# Mutations in a minibinder against a cyclic nucleotide-binding domain-containing protein

The target was a cyclic nucleotide-binding domain-containing protein from Nitrospirota.

Target sequence: MENKEIREISFFKDLDDSGMQALMGSIQTKEYKAGDIIFREGSISSDLYIVLSGKVGVNKMTAEGDQFPFATLKKGQGFGIMSFLDGRKHDATTVAEEDTRLLVLERSEFDRLVQAHPAIALKIFWNIAIDLAALVREMNSQHMDLMHMMFRQSK

Starting binder sequence: SEERFFFQIRALFALANFFEIFEKLAEKNGFPDLARAVREERRSLAQFIRNYIRTFLALVKKAKSPEEARRIRDRFFEATGMTEEEFARRL

Folding the sequences together gives this model.
Amino acid sequence: MENKEIREISFFKDLDDSGMQALMGSIQTKEYKAGDIIFREGSISSDLYIVLSGKVGVNKMTAEGDQFPFATLKKGQGFGIMSFLDGRKHDATTVAEEDTRLLVLERSEFDRLVQAHPAIALKIFWNIAIDLAALVREMNSQHMDLMHMMFRQSK
Amino acid sequence: SEERFFFQIRALFALANFFEIFEKLAEKNGFPDLARAVREERRSLAQFIRNYIRTFLALVKKAKSPEEARRIRDRFFEATGMTEEEFARRL
Repeated sequence: MENKEIREISFFKDLDDSGMQALMGSIQTKEYKAGDIIFREGSISSDLYIVLSGKVGVNKMTAEGDQFPFATLKKGQGFGIMSFLDGRKHDATTVAEEDTRLLVLERSEFDRLVQAHPAIALKIFWNIAIDLAALVREMNSQHMDLMHMMFRQSK
Repeated sequence: SEERFFFQIRALFALANFFEIFEKLAEKNGFPDLARAVREERRSLAQFIRNYIRTFLALVKKAKSPEEARRIRDRFFEATGMTEEEFARRL
């Protein structure tokens, strides 16, 4: 796994060389063949995943008509973030749609990084938090539209 | 959709808990400027959470049956990780 490849990931941007080395000690690469399930809806794991190459399909998250996130994830995109943050079960099944390489950050390894290299871990926390906060702000705009639709229908 | 709403409320609660831990770690490790930045994000997040709680309460109030109201409440507590007791104490 090359440092250049990792530096392009928003969660790990702006790390200096010592931060990069500490991060490299806490992550691993996993390879999946097309059709392999990465994790299943309802399972418990707290690992953070990022696509290094290939594609990941997100399936059955809201079969009752919700569109969260019926998407194909590609290079640079992360997933498993909710369970990484809150330790609770996955709400979607993820499947490799082709031969896929993933960066995996286990929550236990991240917790170890916090203890051993707090400044580096805090930088990574900040990058994750800012990306997620941007997503939440986008979702809040969509929430206002949803509220208008719901209240109109309830008349 | 309803599933989108509960996905979003899970995201907000997960992030709120994460920011609380993060702020404490930044203070403990001597990064007060970072801790202040995190507090500002937490304040903004609290407003979003209040809006989603208002929508949740409206959904329960508009439920067509006691069974639907119970289902909506069950989904909320599943999404947020709160118990009914914890939520009731905050009312």

All structures were computed, and every statement about binding is a prediction drawn from them, not a measurement.

Step 1. Phe18Leu made the starting design a poorer predicted binder. Phe18, in the binder's first helix, had packed against target Leu85, Phe125 and Ala129. The mutant could not be placed on the target with confidence, so the lost ring was only a possible explanation. The starting design remained the template.

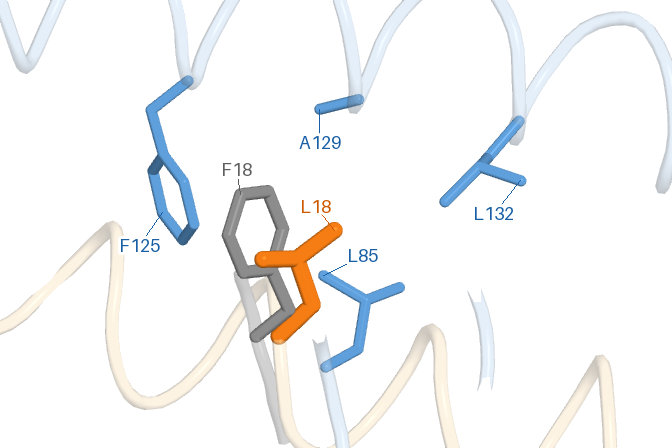
Phe18Leu near target Leu85, Phe125, Ala129 and Leu132, with the old side chain in gray, the new one in orange and target residues in blue. In every panel, a dashed line is a polar contact in that particular model; only those that persist from model to model count as bonds in the text.

Step 2. Asn29Gln left predicted binding essentially unchanged. In the first helix, Asn29 lay against target Pro118, and the longer glutamine also reached target Leu122. The added contact brought no evident benefit, and the mutation was not kept.

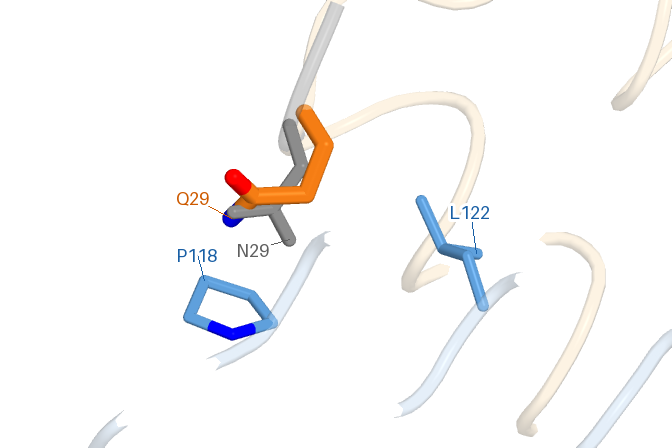
Asn29Gln with target Pro118 and Leu122.

Step 3. Val38Thr produced a far better predicted binder. Val38, in the second helix, had no consistent target contact, and threonine only grazed target Trp126. Elsewhere, binder Leu15 gained packing against target Ala129 and Ala133, and binder Phe19 against Trp126. Binder Phe22 lost target Ala129, Phe48 lost target Val136, and Tyr52 lost its hydrogen bond to the target's Met139 backbone. Exchanging a methyl for a hydroxyl may therefore have acted indirectly, by altering how the helices sat on the target. This design became the template.

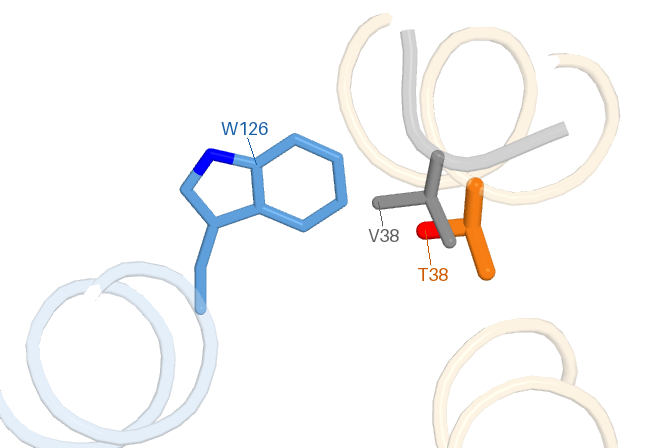
Val38Thr with target Trp126.

Step 4. With Arg10Lys, the design was a far poorer predicted binder. From the first helix, Arg10 had packed on target Met82, formed salt bridges with Asp86 and Asp91, and hydrogen-bonded to Ser83 and the backbone of Arg88 and Lys89, despite Arg88's like charge. The mutant gave no reliable pose. Lysine retains the charge, so the broad guanidinium group, which can engage several partners at once, was probably what mattered. Arg10 was retained.

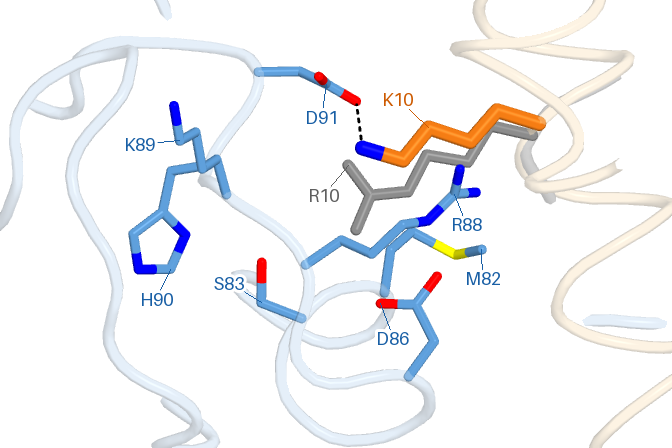
Arg10Lys with target Met82, Ser83, Asp86, Arg88, Lys89 and Asp91.

Step 5. Leu15Lys gave a much poorer predicted binder. Leu15, also in the first helix, had covered target Ala129, Leu132 and Ala133. Lysine kept only Ala133 and brought a positive charge close to target Arg137. Lost nonpolar packing and repulsion likely outweighed a new salt bridge between binder Glu3 and target Lys60. The template was unchanged.

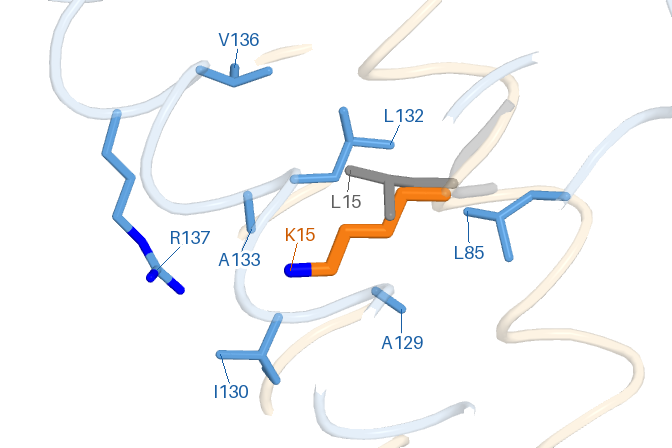
Leu15Lys with target Ala129, Leu132, Ala133 and Arg137.

Step 6. A far poorer predicted binder resulted from Phe19Ala. The first-helix ring had rested on target Trp126 and Ala129, whereas alanine held no lasting contact. The binder shifted, its Ala14 leaving target Asp86 and its Glu41 losing packing on target Trp126 and Ile130. The ring thus appeared to help position both helices, and it was retained.

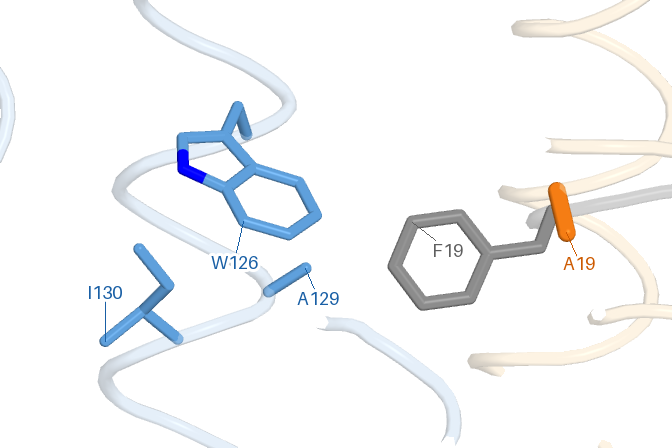
Phe19Ala with target Trp126, Ala129 and Ile130.

Step 7. Leu15Ile and Phe18His together yielded a much poorer predicted binder. Both new side chains lost target Ala129. Ile15 still met target Leu132 and Ala133, while His18 kept target Leu85 and Phe125 and added a hydrogen bond to the Leu85 backbone. Binder Phe22 and Leu25 also lost target Trp126 and Leu122, respectively. Altered branching and a smaller, more polar ring could each have loosened this hydrophobic patch, but their effects could not be separated. Neither was kept.

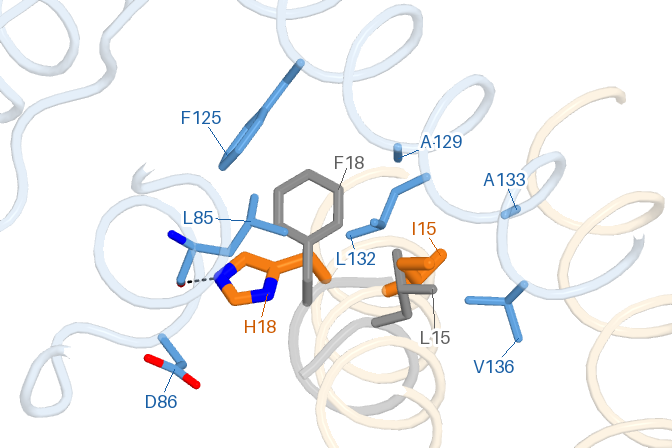
Leu15Ile and Phe18His with target Leu85, Phe125, Ala129, Leu132 and Ala133.

Step 8. Glu41Val made the template a far poorer predicted binder. From the second helix, Glu41 had packed along target Trp126 and Ile130 and formed a salt bridge with target Arg137. The short, uncharged valine merely brushed Trp126, and the contacts that binder Leu15 and Phe19 had gained in step 3 disappeared. Glutamate probably supplied both reach and a complementary charge, which new packing by binder Arg4, Phe5 and Phe48 did not replace. The mutation was discarded.

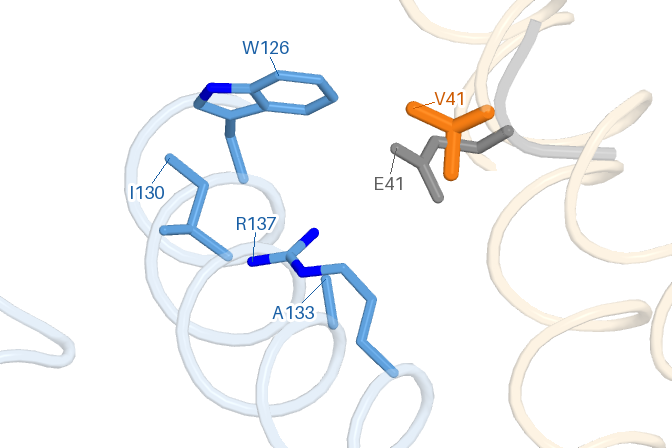
Glu41Val with target Trp126, Ile130, Ala133 and Arg137.

Step 9. The pair Arg4Asn and Thr80Ser gave a better predicted binder. Near the start of the first helix, Arg4 had only skimmed target Phe70, Met139 and Gln142, whereas the shorter asparagine packed on Met139. In the third helix, Ser80 made the same marginal contact with target Arg88 as threonine had. Binder Gln8 gained packing on target Val136, and the binder's loop residue Phe31 on target Pro118. A closer overall fit was plausible, but neither mutation could be credited alone. Both entered the template.

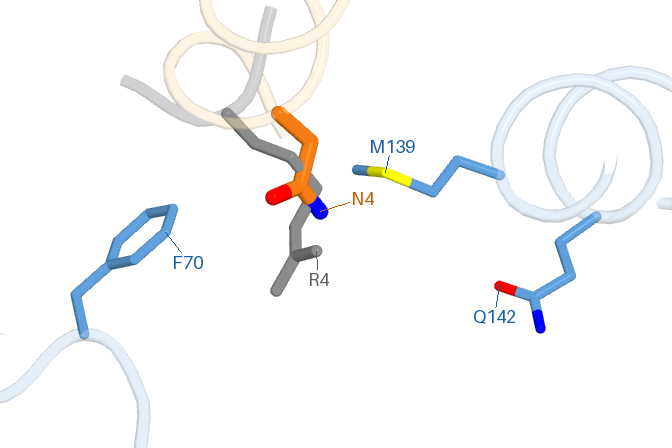
Arg4Asn with target Phe70, Met139 and Gln142.

Step 10. The Phe18Trp variant was a far poorer predicted binder. The indole kept target Leu85 and Phe125, reached Phe84, Arg107 and Phe110, and hydrogen-bonded to the Leu85 backbone, but it lost Ala129. Binder Ala14, Leu25 and Phe31 also parted from target Asp86, Leu122 and Pro118, respectively. The larger ring seemed to gain its contacts at the expense of its neighbors' fit, and Phe18 stayed.

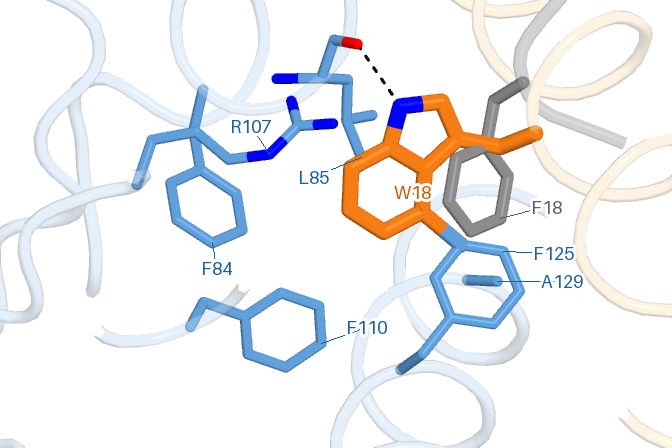
Phe18Trp with target Phe84, Leu85, Arg107, Phe110, Phe125 and Ala129.

Step 11. Combining Phe7His with Asn29Gln led to a poorer predicted binder. Phe7, in the first helix, had packed on target Met82, Leu135 and Met139. Histidine kept Met82, met Phe70 and hydrogen-bonded to Asp91, but gave up Leu135 and Met139. Gln29 touched target Leu122 instead of Pro118, and the packing gained in step 9 was lost. Because Asn29Gln had been neutral in step 2, the polar ring was the likelier cause, although it was not tested alone. Both mutations were dropped.

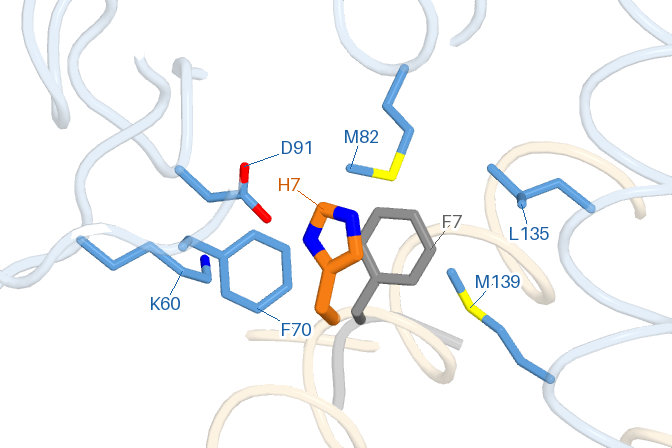
Phe7His with target Phe70, Met82, Asp91, Leu135 and Met139.

Step 12. Leu15Val resulted in a much poorer predicted binder. Valine retained target Leu132 and touched Val136, but no longer reached Ala129 or Ala133. Binder Phe7 lost target Leu135 and Met139, although some new contacts formed along the first helix. Lysine and isoleucine at this position had also lost Ala129, suggesting that leucine's shape mattered as well as its hydrophobicity. The template kept Leu15.

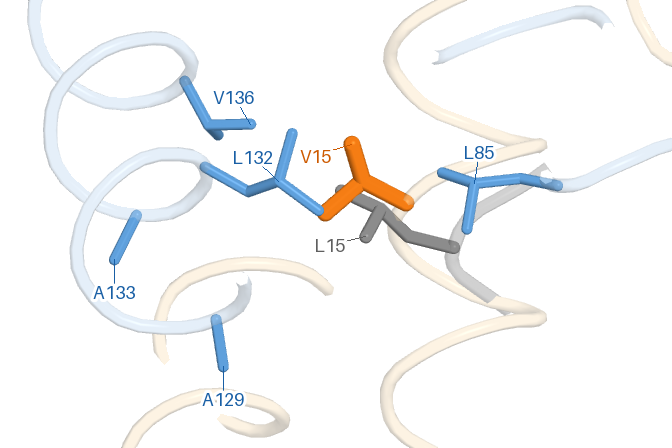
Leu15Val with target Ala129, Leu132, Ala133 and Val136.

Step 13. Ala14Thr turned the template into a better predicted binder. The first-helix alanine had touched only target Asp86. Threonine kept that contact, added a hydrogen bond to Asp86 and packed on target Met82 and Leu85. Its methyl and hydroxyl apparently suited this boundary between nonpolar and acidic surface, even though binder Arg10 lost its hydrogen bond to target Ser83. The mutation was carried forward.

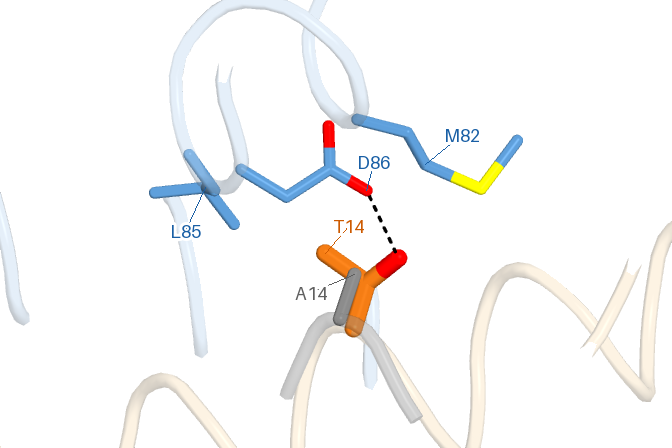
Ala14Thr with target Met82, Leu85 and Asp86.

Step 14. Introducing Phe22Ile gave a far poorer predicted binder. From the first helix, Phe22 had spanned target Leu122, Phe125 and Trp126, of which isoleucine reached only Phe125. Binder Thr14 also lost target Met82, which binder Ala11 now touched. A compact branched side chain probably could not cover this broad, partly aromatic surface. The mutation was not adopted.

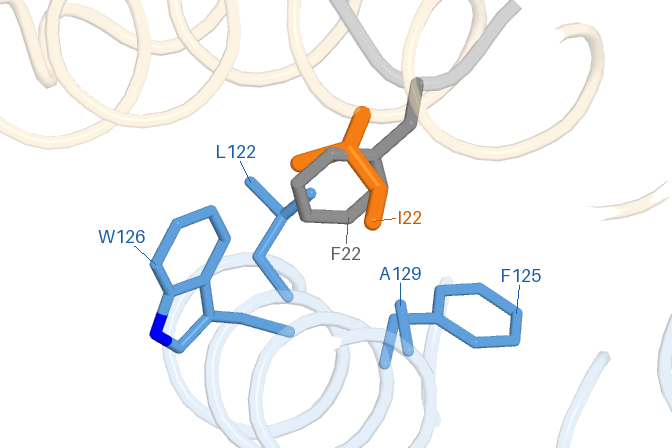
Phe22Ile with target Leu122, Phe125, Trp126 and Ala129.

Step 15. Phe18Leu, applied to the current template, made a far poorer predicted binder. Leucine held target Leu85 but lost Phe125 and Ala129. Binder Phe7, Phe31 and Glu41 also lost packing on target Phe70, Ala119 and Trp126, respectively. As with histidine and tryptophan, Ala129 was left behind, suggesting that phenylalanine had the right size and shape to bridge this site. The template stood.

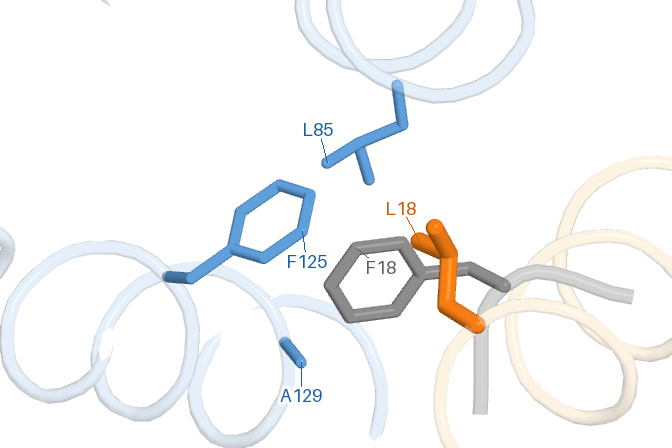
Phe18Leu with target Leu85, Phe125 and Ala129.

The best design came from step 13 and carried Arg4Asn, Ala14Thr, Val38Thr and Thr80Ser. It was a far better predicted binder than the starting design, and its interface was modelled with confidence.

Final binder sequence: SEENFFFQIRALFTLANFFEIFEKLAEKNGFPDLARATREERRSLAQFIRNYIRTFLALVKKAKSPEEARRIRDRFFEASGMTEEEFARRL

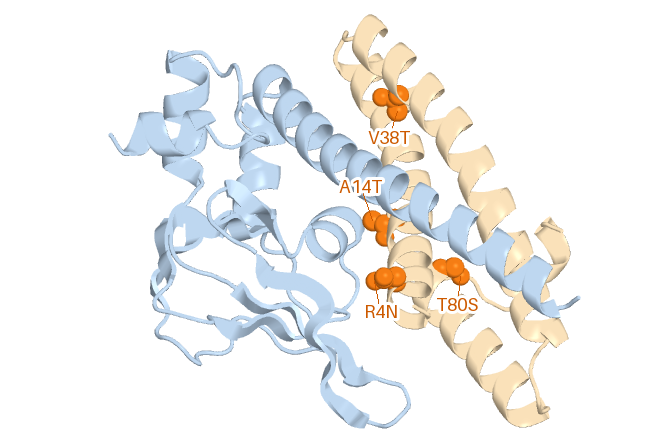
The final complex, with the target in pale blue, the binder in pale orange and side chains that differ from the start as orange spheres.

The predictions favored a closely fitted hydrophobic face on the binder's first helix: leucine at 15 and phenylalanine at 18, 19 and 22, covering target Leu85, Leu122, Phe125, Trp126, Ala129, Leu132 and Ala133. Less certainly, they favored phenylalanine at 7, against target Met82, Leu135 and Met139. Around this face, they favored binder Arg10 against target Asp86 and Asp91, Thr14 hydrogen-bonded to Asp86, and Glu41 paired with target Arg137. Threonine was preferred at binder position 38 despite little direct contact, while Asn4 and Ser80 were supported only as a pair. The changes to avoid were shrinking the central hydrophobic side chains, enlarging Phe18, placing a positive charge at 15, substituting lysine for Arg10, and trading Glu41 for a short nonpolar residue.